# Fitting a helical minibinder to an SRPBCC domain

The chemical problem at this site was how to cover a mixed surface. Methionines and leucines lay among histidines and charged groups, so a binder had to bury greasy side chains without stranding polar ones. The target was an SRPBCC domain-containing protein from Bacillales, possibly a single domain of it, and the binder had 76 residues.

Target sequence: MLVPDIKHHVTLHAPIQQVWETVATSAGLVSWLMPNTFVQELGARFTMQSSPRGNWDGTIECEVVKLEAPNLLAFTWEGGGLTNLLVTIELTEQDGKTDVSLVHSGWTESTKAIRDMLDHGWVHHCFPRLAAQVEAS

Starting binder: SPRSPFLLYLYLTDKAYDAFRAEYGGDEDEIMEALLEFFDEEGEDLFDYADAFDDEEALEELARKIAEKFREYLER

Structure prediction before any mutation:
């Protein structure tokens, strides 16, 4: 049985190009998400570094599967017992602000607890930092 | 330092959940849902110990304290 996708929408008071530079570069991603080896290239494989847990060294294996700058980035997410997950970030600009849609999909009943933990983390620990990064100017 | 607030959140949540579940047992999904509701009520105060970041033993002790506070919350 499927569980709901993680879905969030935030409006950032910054132009789309500035938000894109923060969500779709390695330096940007480290500022609000995780240390990483991201490369902005369709099909690129990269890693993100979470905290180690048990026998897992904390490495999240990722692949860029959609890329349409400055509007769309999607990458896969595998590690720590998780497989077949996808993060999709869509940006649209309206009235000088940037609407950000995030969908983190692929959850199952067996991964629901981790889903709920990450859902909370996106809202309370990621998006506020993303907003601070792009709205500071 | 590479340890972001998000990484600290993930680490402490996982450890506190494990400590609580080891002592109490129970349904994985229900415990996590309740723990996250507890964080919504007590959030910023629980993470005031951020300076214990790089010491694994200190972080585990913090996680056990969070699990204990969570238990007290459920008993209210």
């Amino acid at each position: 049985m499927l569980v709901p996708d993680i879905k969030h929408h935030v409006t950032l008071h910054a132009p789309i190009q500035q938000v894109w530079e923060t969500v779709a570069t390695s330096a940007g991603l480290v500022s609000w998400l995780m240390p990483n080896t991201f490369v902005q290239e369709l099909g690129a494989r990269f890693t993100m570094q979470s905290s180690p847990r048990g026998n897992w060294d904390g490495t999240i294996e990722c692949e860029v599967v959609k890329l349409e700058a400055p509007n769309l980035l999607a990458f896969t997410w595998e590690g720590g017992g998780l497989t077949n997950l996808l993060v999709t970030i869509e940006l649209t600009e309206q009235d000088g602000k940037t609407d950000v849609s995030l969908v983190h999909s692929g959850w199952t009943e067996s991964t629901k607890a981790i889903r709920d933990m990450l859902d909370h983390g996106w809202v309370h620990h990621c998006f506020p930092r993303l907003a601070a990064q792009v709205e500071a100017s | 330092s590479p340890r972001s607030p998000f990484l600290l959140y993930l680490y402490l949540t996982d450890k506190a959940y494990d400590a609580f579940r080891a002592e109490y047992g129970g349904d994985e999904d229900e415990i996590m849902e309740a723990l996250l509701e507890f964080f919504d009520e007590e959030g910023e105060d629980l993470f005031d110990y951020a300076d214990a970041f790089d010491d694994e033993e200190a972080l585990e002790e913090l996680a056990r304290k969070i699990a204990e506070k969570f238990r007290e919350y459920l008993e209210r």

All structures and binding effects here were computed, and would need confirming by experiment. Each mutant carried one swap and was compared with the parent, meaning the best design up to that point.

## Helix contacts at target M117 and the N-terminal loop

L36Y replaced a leucine in the binder's helix 2 that rested against target D116, M117 and H120. Computationally, the mutant bound far less well than the parent. No reliable pose emerged, so its contacts could not be read, but a rigid ring may have fitted poorly in the leucine's space.

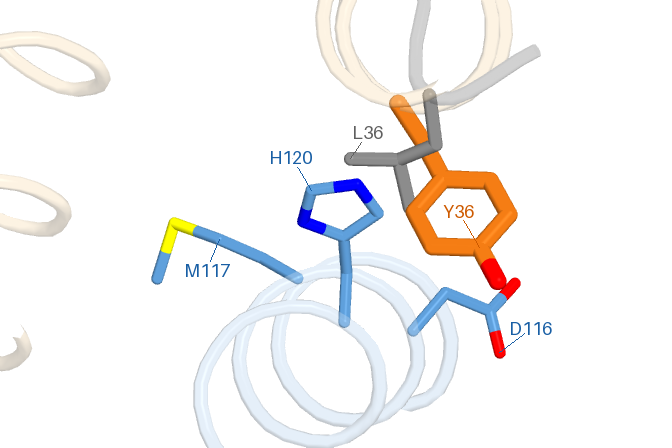
L36Y beside target D116, M117 and H120, with the old side chain gray, the new one orange and target residues blue. Here and below, any dashes link polar atoms that lie close in one sampled model; the text counts only contacts that most of the models share.

T13Q lengthened a helix 1 threonine that touched target M117. The predicted consequence for complex formation was a large loss. The model again could not place the binder with confidence. Glutamine probably brought too long a side chain, with a polar tip, up against the methionine.

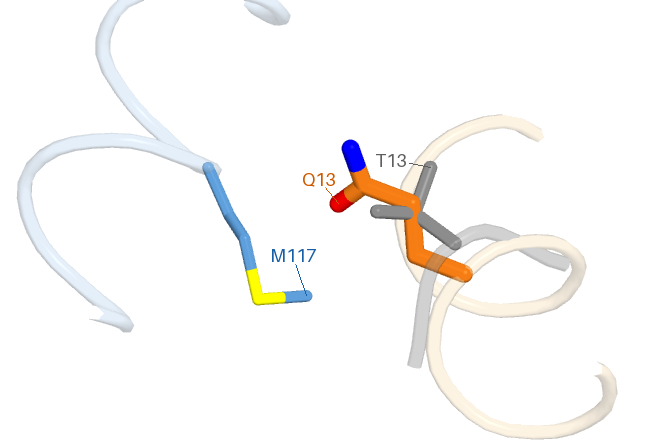
T13Q shown with target M117.

P2E changed a proline in the binder's N-terminal loop that had no lasting target contact. By prediction, this mutant bound about as well as the parent, which was kept. The glutamate found no partner either, so its charge presumably stayed in solvent.

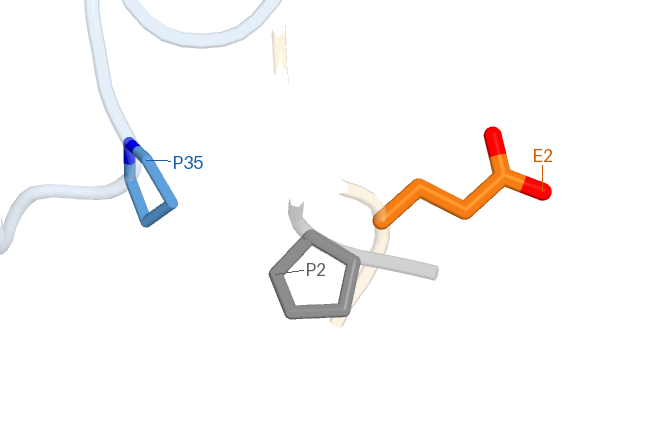
P2E shown with target P35.

## The face toward target A113 and M117

M32F swapped a helix 2 methionine that lay against target A113 and M117. The computed verdict on binding was strongly unfavorable. F32 kept M117 but lost A113. Elsewhere, binder Y9 lost its hydrogen bond to target H120, and binder L10 and Y11 came away from target M117 and S51, respectively. Poorer coverage around A113 may have contributed, though the contacts did not settle the cause.

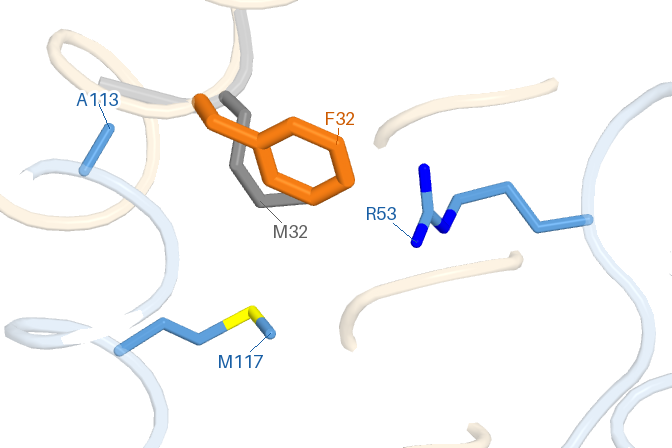
M32F with target R53, A113 and M117, the old binder superimposed on the new pose.

L10M altered a helix 1 leucine that also touched target M117. The swap weakened predicted binding. M10 contacted target L118 instead, suggesting that a greasy side chain was not enough and that leucine's branched shape suited M117 better.

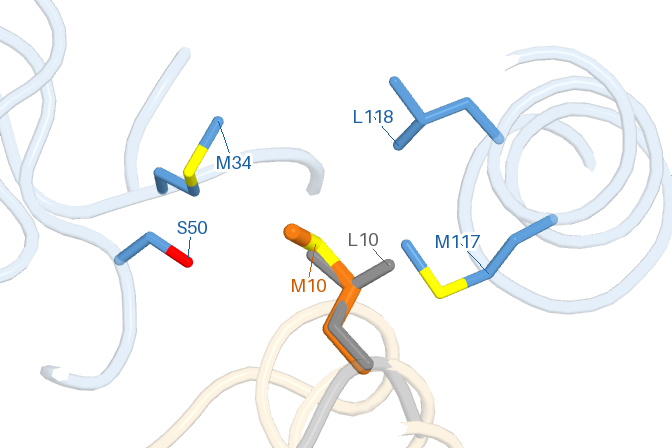
L10M among target M34, S50, M117 and L118.

L10K put lysine in place of that same leucine next to target M117. In the calculations, it bound much more poorly than the parent, and no trustworthy pose was found. Beyond losing the branched shape, this swap likely forced a charge into largely nonpolar surroundings, where shedding water is costly.

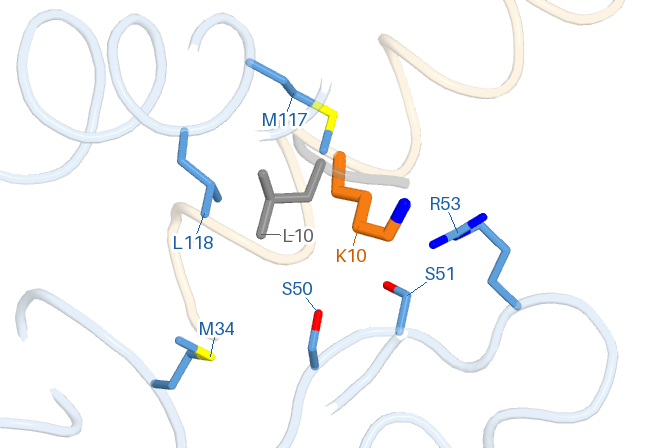
L10K among target M34, S50, S51, R53, M117 and L118.

T13F returned to the binder threonine touching target M117. The modelled effect on the complex was a loss. F13 still reached M117, but binder M32 no longer did, and binder D29 lost both its contact with target K112 and its hydrogen bond to the A113 backbone. The ring may have nudged helix 2 away. Together with T13Q, this pointed to limited room at position 13.

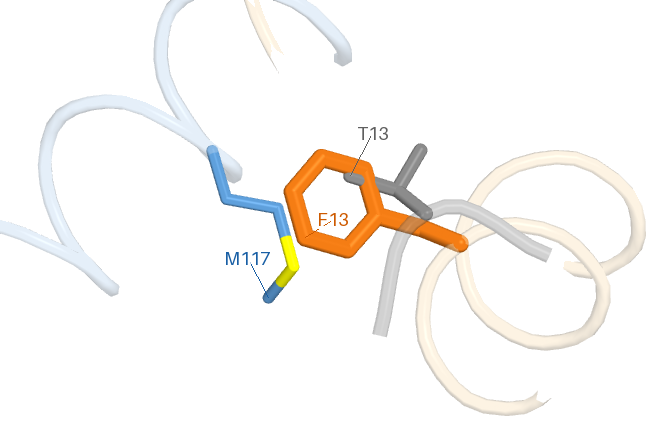
T13F shown with target M117.

## Along the binder's helix 2

E33Q removed the charge from a binder glutamate that made no steady contact with the target. The mutant was expected to bind much like the parent and was not carried forward. Q33 stayed unengaged too, so the charge apparently mattered little.

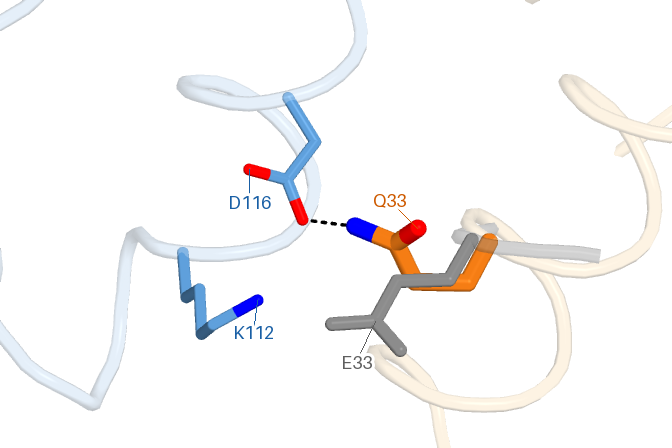
E33Q shown with target K112 and D116.

L36F revisited the binder leucine lying against target D116, M117 and H120. The predicted verdict was heavily against it, and the binder had no dependable pose. Since phenylalanine lacks tyrosine's hydroxyl, the ring's bulk or shape looked like the problem common to both swaps.

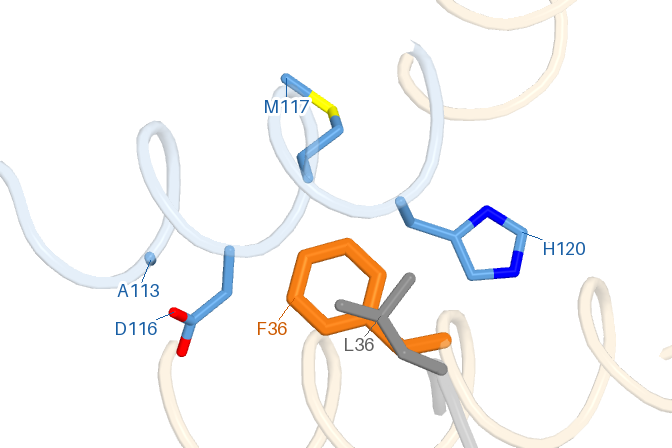
L36F among target A113, D116, M117 and H120.

M32Y put tyrosine where the binder's methionine had met target A113 and M117. It left computed binding about as it was, and the parent stayed. Y32 held both contacts and added target I114, while binder S4, P5 and F39 picked up target W32, H125 and M117, respectively. Binder Y9, L10 and Y11 suffered the same losses as in M32F, so those alone could not explain that mutant's drop. Tyrosine's wider coverage and the gains elsewhere may have compensated.

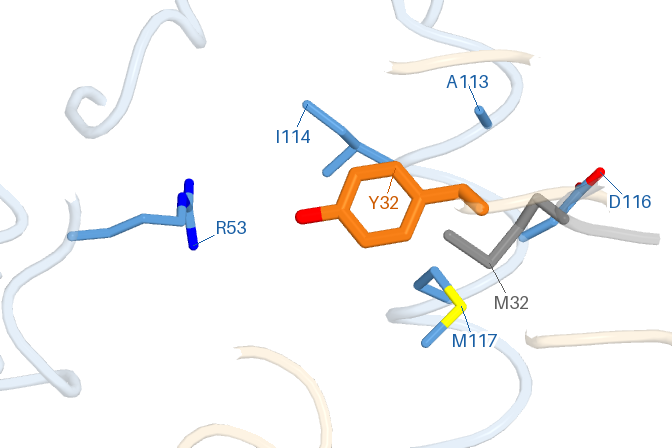
M32Y among target R53, A113, I114, D116 and M117.

E33G stripped the side chain from the binder's unengaged glutamate. Computationally, it bound comparably to the parent, which was retained. G33 made no lasting contact. Glycine tends to destabilize helices, but any such cost did not show in this comparison.

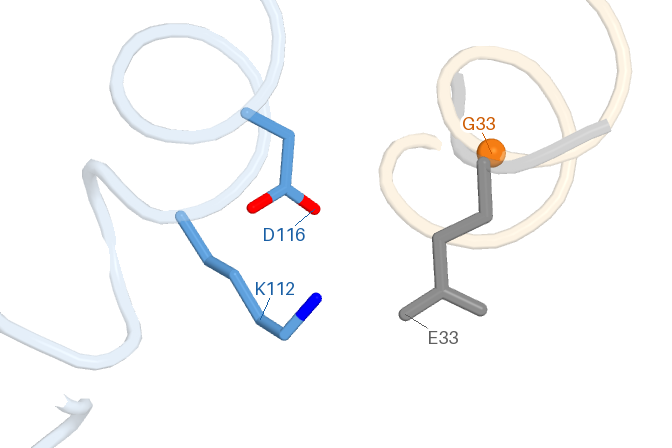
E33G shown with target K112 and D116.

## Helix 1 and the region of target R53

D14L replaced a helix 1 aspartate that touched target R53 and formed a salt bridge with it. The predicted consequence for complex formation was a gain, and this mutant became the parent. L14 lay against both R53 and target M117. Binder D18 now made the salt bridge to R53, binder Y17 reached target A113, and binder R21 came close to the like-charged R53. The likely benefit was extra nonpolar cover for M117, while an acid one helical turn away took over the charge pairing.

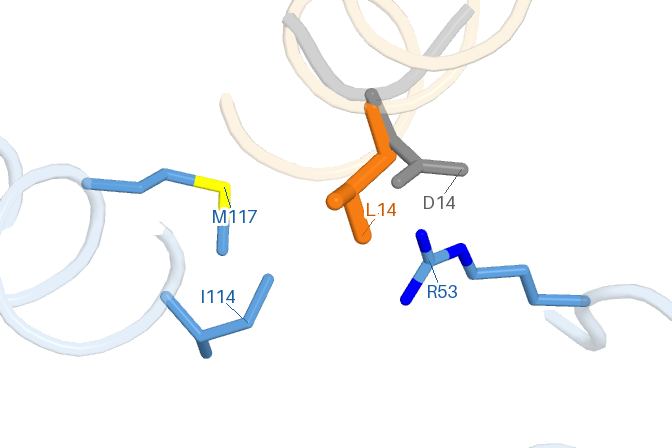
D14L among target R53, I114 and M117.

E23K, made on the D14L parent, reversed the charge of a helix 1 residue with no steady target contact. The mutant was predicted to bind better and became the new parent. K23 did not engage the target either. Binder Y17 left target A113, and binder R21 was no longer close to target R53. Relief of that repulsion might have helped, as might reducing the binder's negative charge, but the contacts offered no firm explanation.

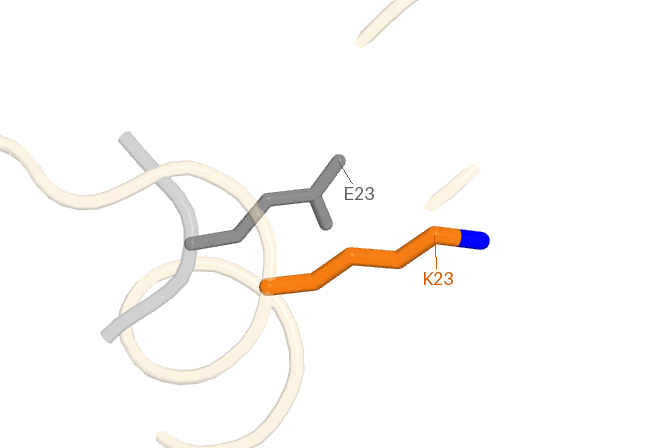
E23K, with no target residue near enough to be drawn.

## Target H120, target P52 and the loop after helix 2

L36P, on the D14L+E23K parent, changed the binder leucine touching target D116, M117 and H120. The modelled verdict was sharply unfavorable. P36 touched H120 and hydrogen-bonded to it through the backbone, but D116 and M117 were lost, as were binder D29's links to target K112 and A113. Proline probably distorted helix 2 as well as leaving the leucine's space underfilled.

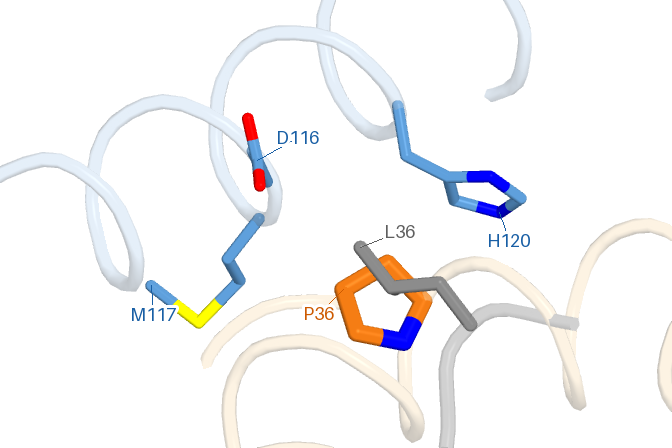
L36P beside target D116, M117 and H120.

K15R exchanged a helix 1 lysine that had no persistent target contact. Predicted binding was essentially unchanged, so the parent stood. R15 only grazed target P52, apparently too lightly to matter.

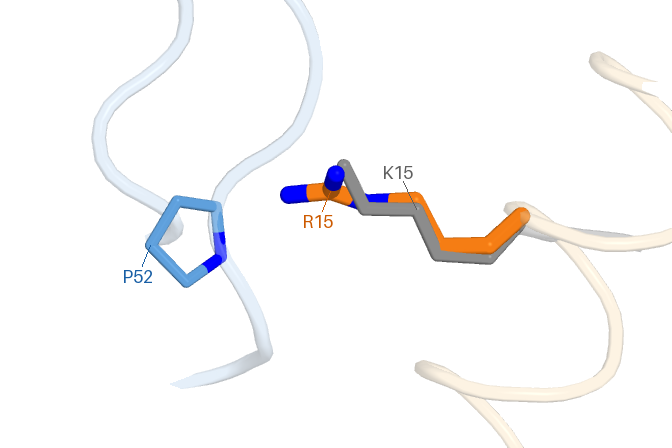
K15R shown with target P52.

D45E lengthened a binder loop aspartate that had no stable hold on the target. In the model it bound on a par with the parent and was not adopted. E45 also made no contact, as might be expected for a conservative swap away from the interface.

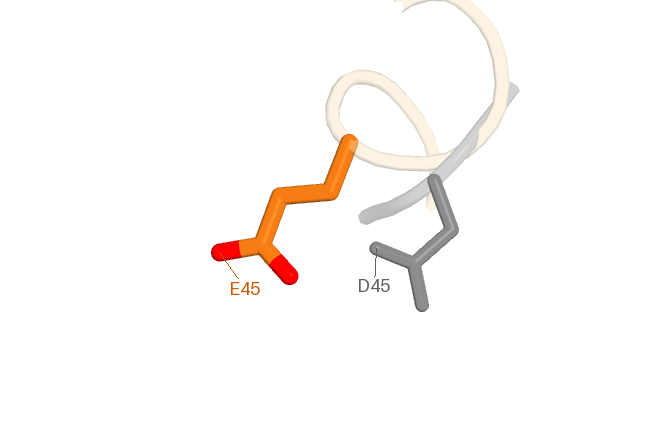
D45E, with no target residue within drawing range.

## The assembled complex

The best design overall was D14L+E23K. It was predicted to bind far better than the starting binder, with a confidently modelled interface.

Final binder: SPRSPFLLYLYLTLKAYDAFRAKYGGDEDEIMEALLEFFDEEGEDLFDYADAFDDEEALEELARKIAEKFREYLER

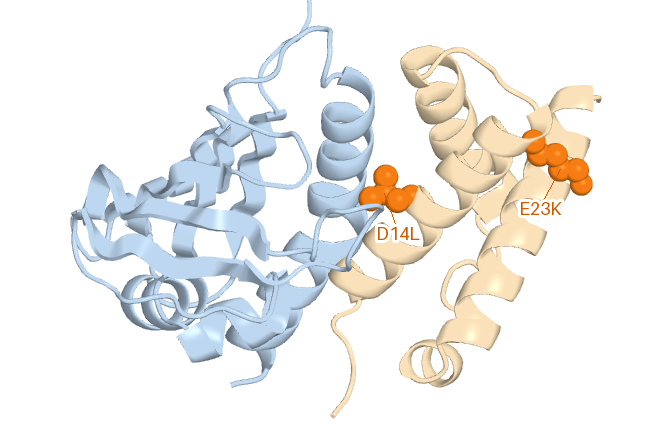
The final complex, with the target pale blue, the binder pale orange and the D14L+E23K side chains as orange spheres.

## What this target wants

The predictions favored a closely fitted, mostly nonpolar cluster around target M117, built from binder Y9, L10, T13, L14, M32 and L36. Leucine did best of the residues tried at 10, 14 and 36, and the compact threonine did best at 13. Position 32 accepted methionine or tyrosine, both of which reached target A113.

Binder F6 and L7 extended the nonpolar contact around target M34. Polar links came from binder Y9 and D40 to target H120, binder Y9, S4 and D29 to the target backbone, and binder D18 to target R53. These positions were never swapped, so their importance was inferred from the structures alone.

Away from the interface, the predictions favored lysine over glutamate at binder position 23 for unclear reasons, and were indifferent to the swaps at 2, 15, 33 and 45. They argued against aromatics or proline at 36, larger side chains at 13, phenylalanine at 32, and methionine or, especially, lysine at 10.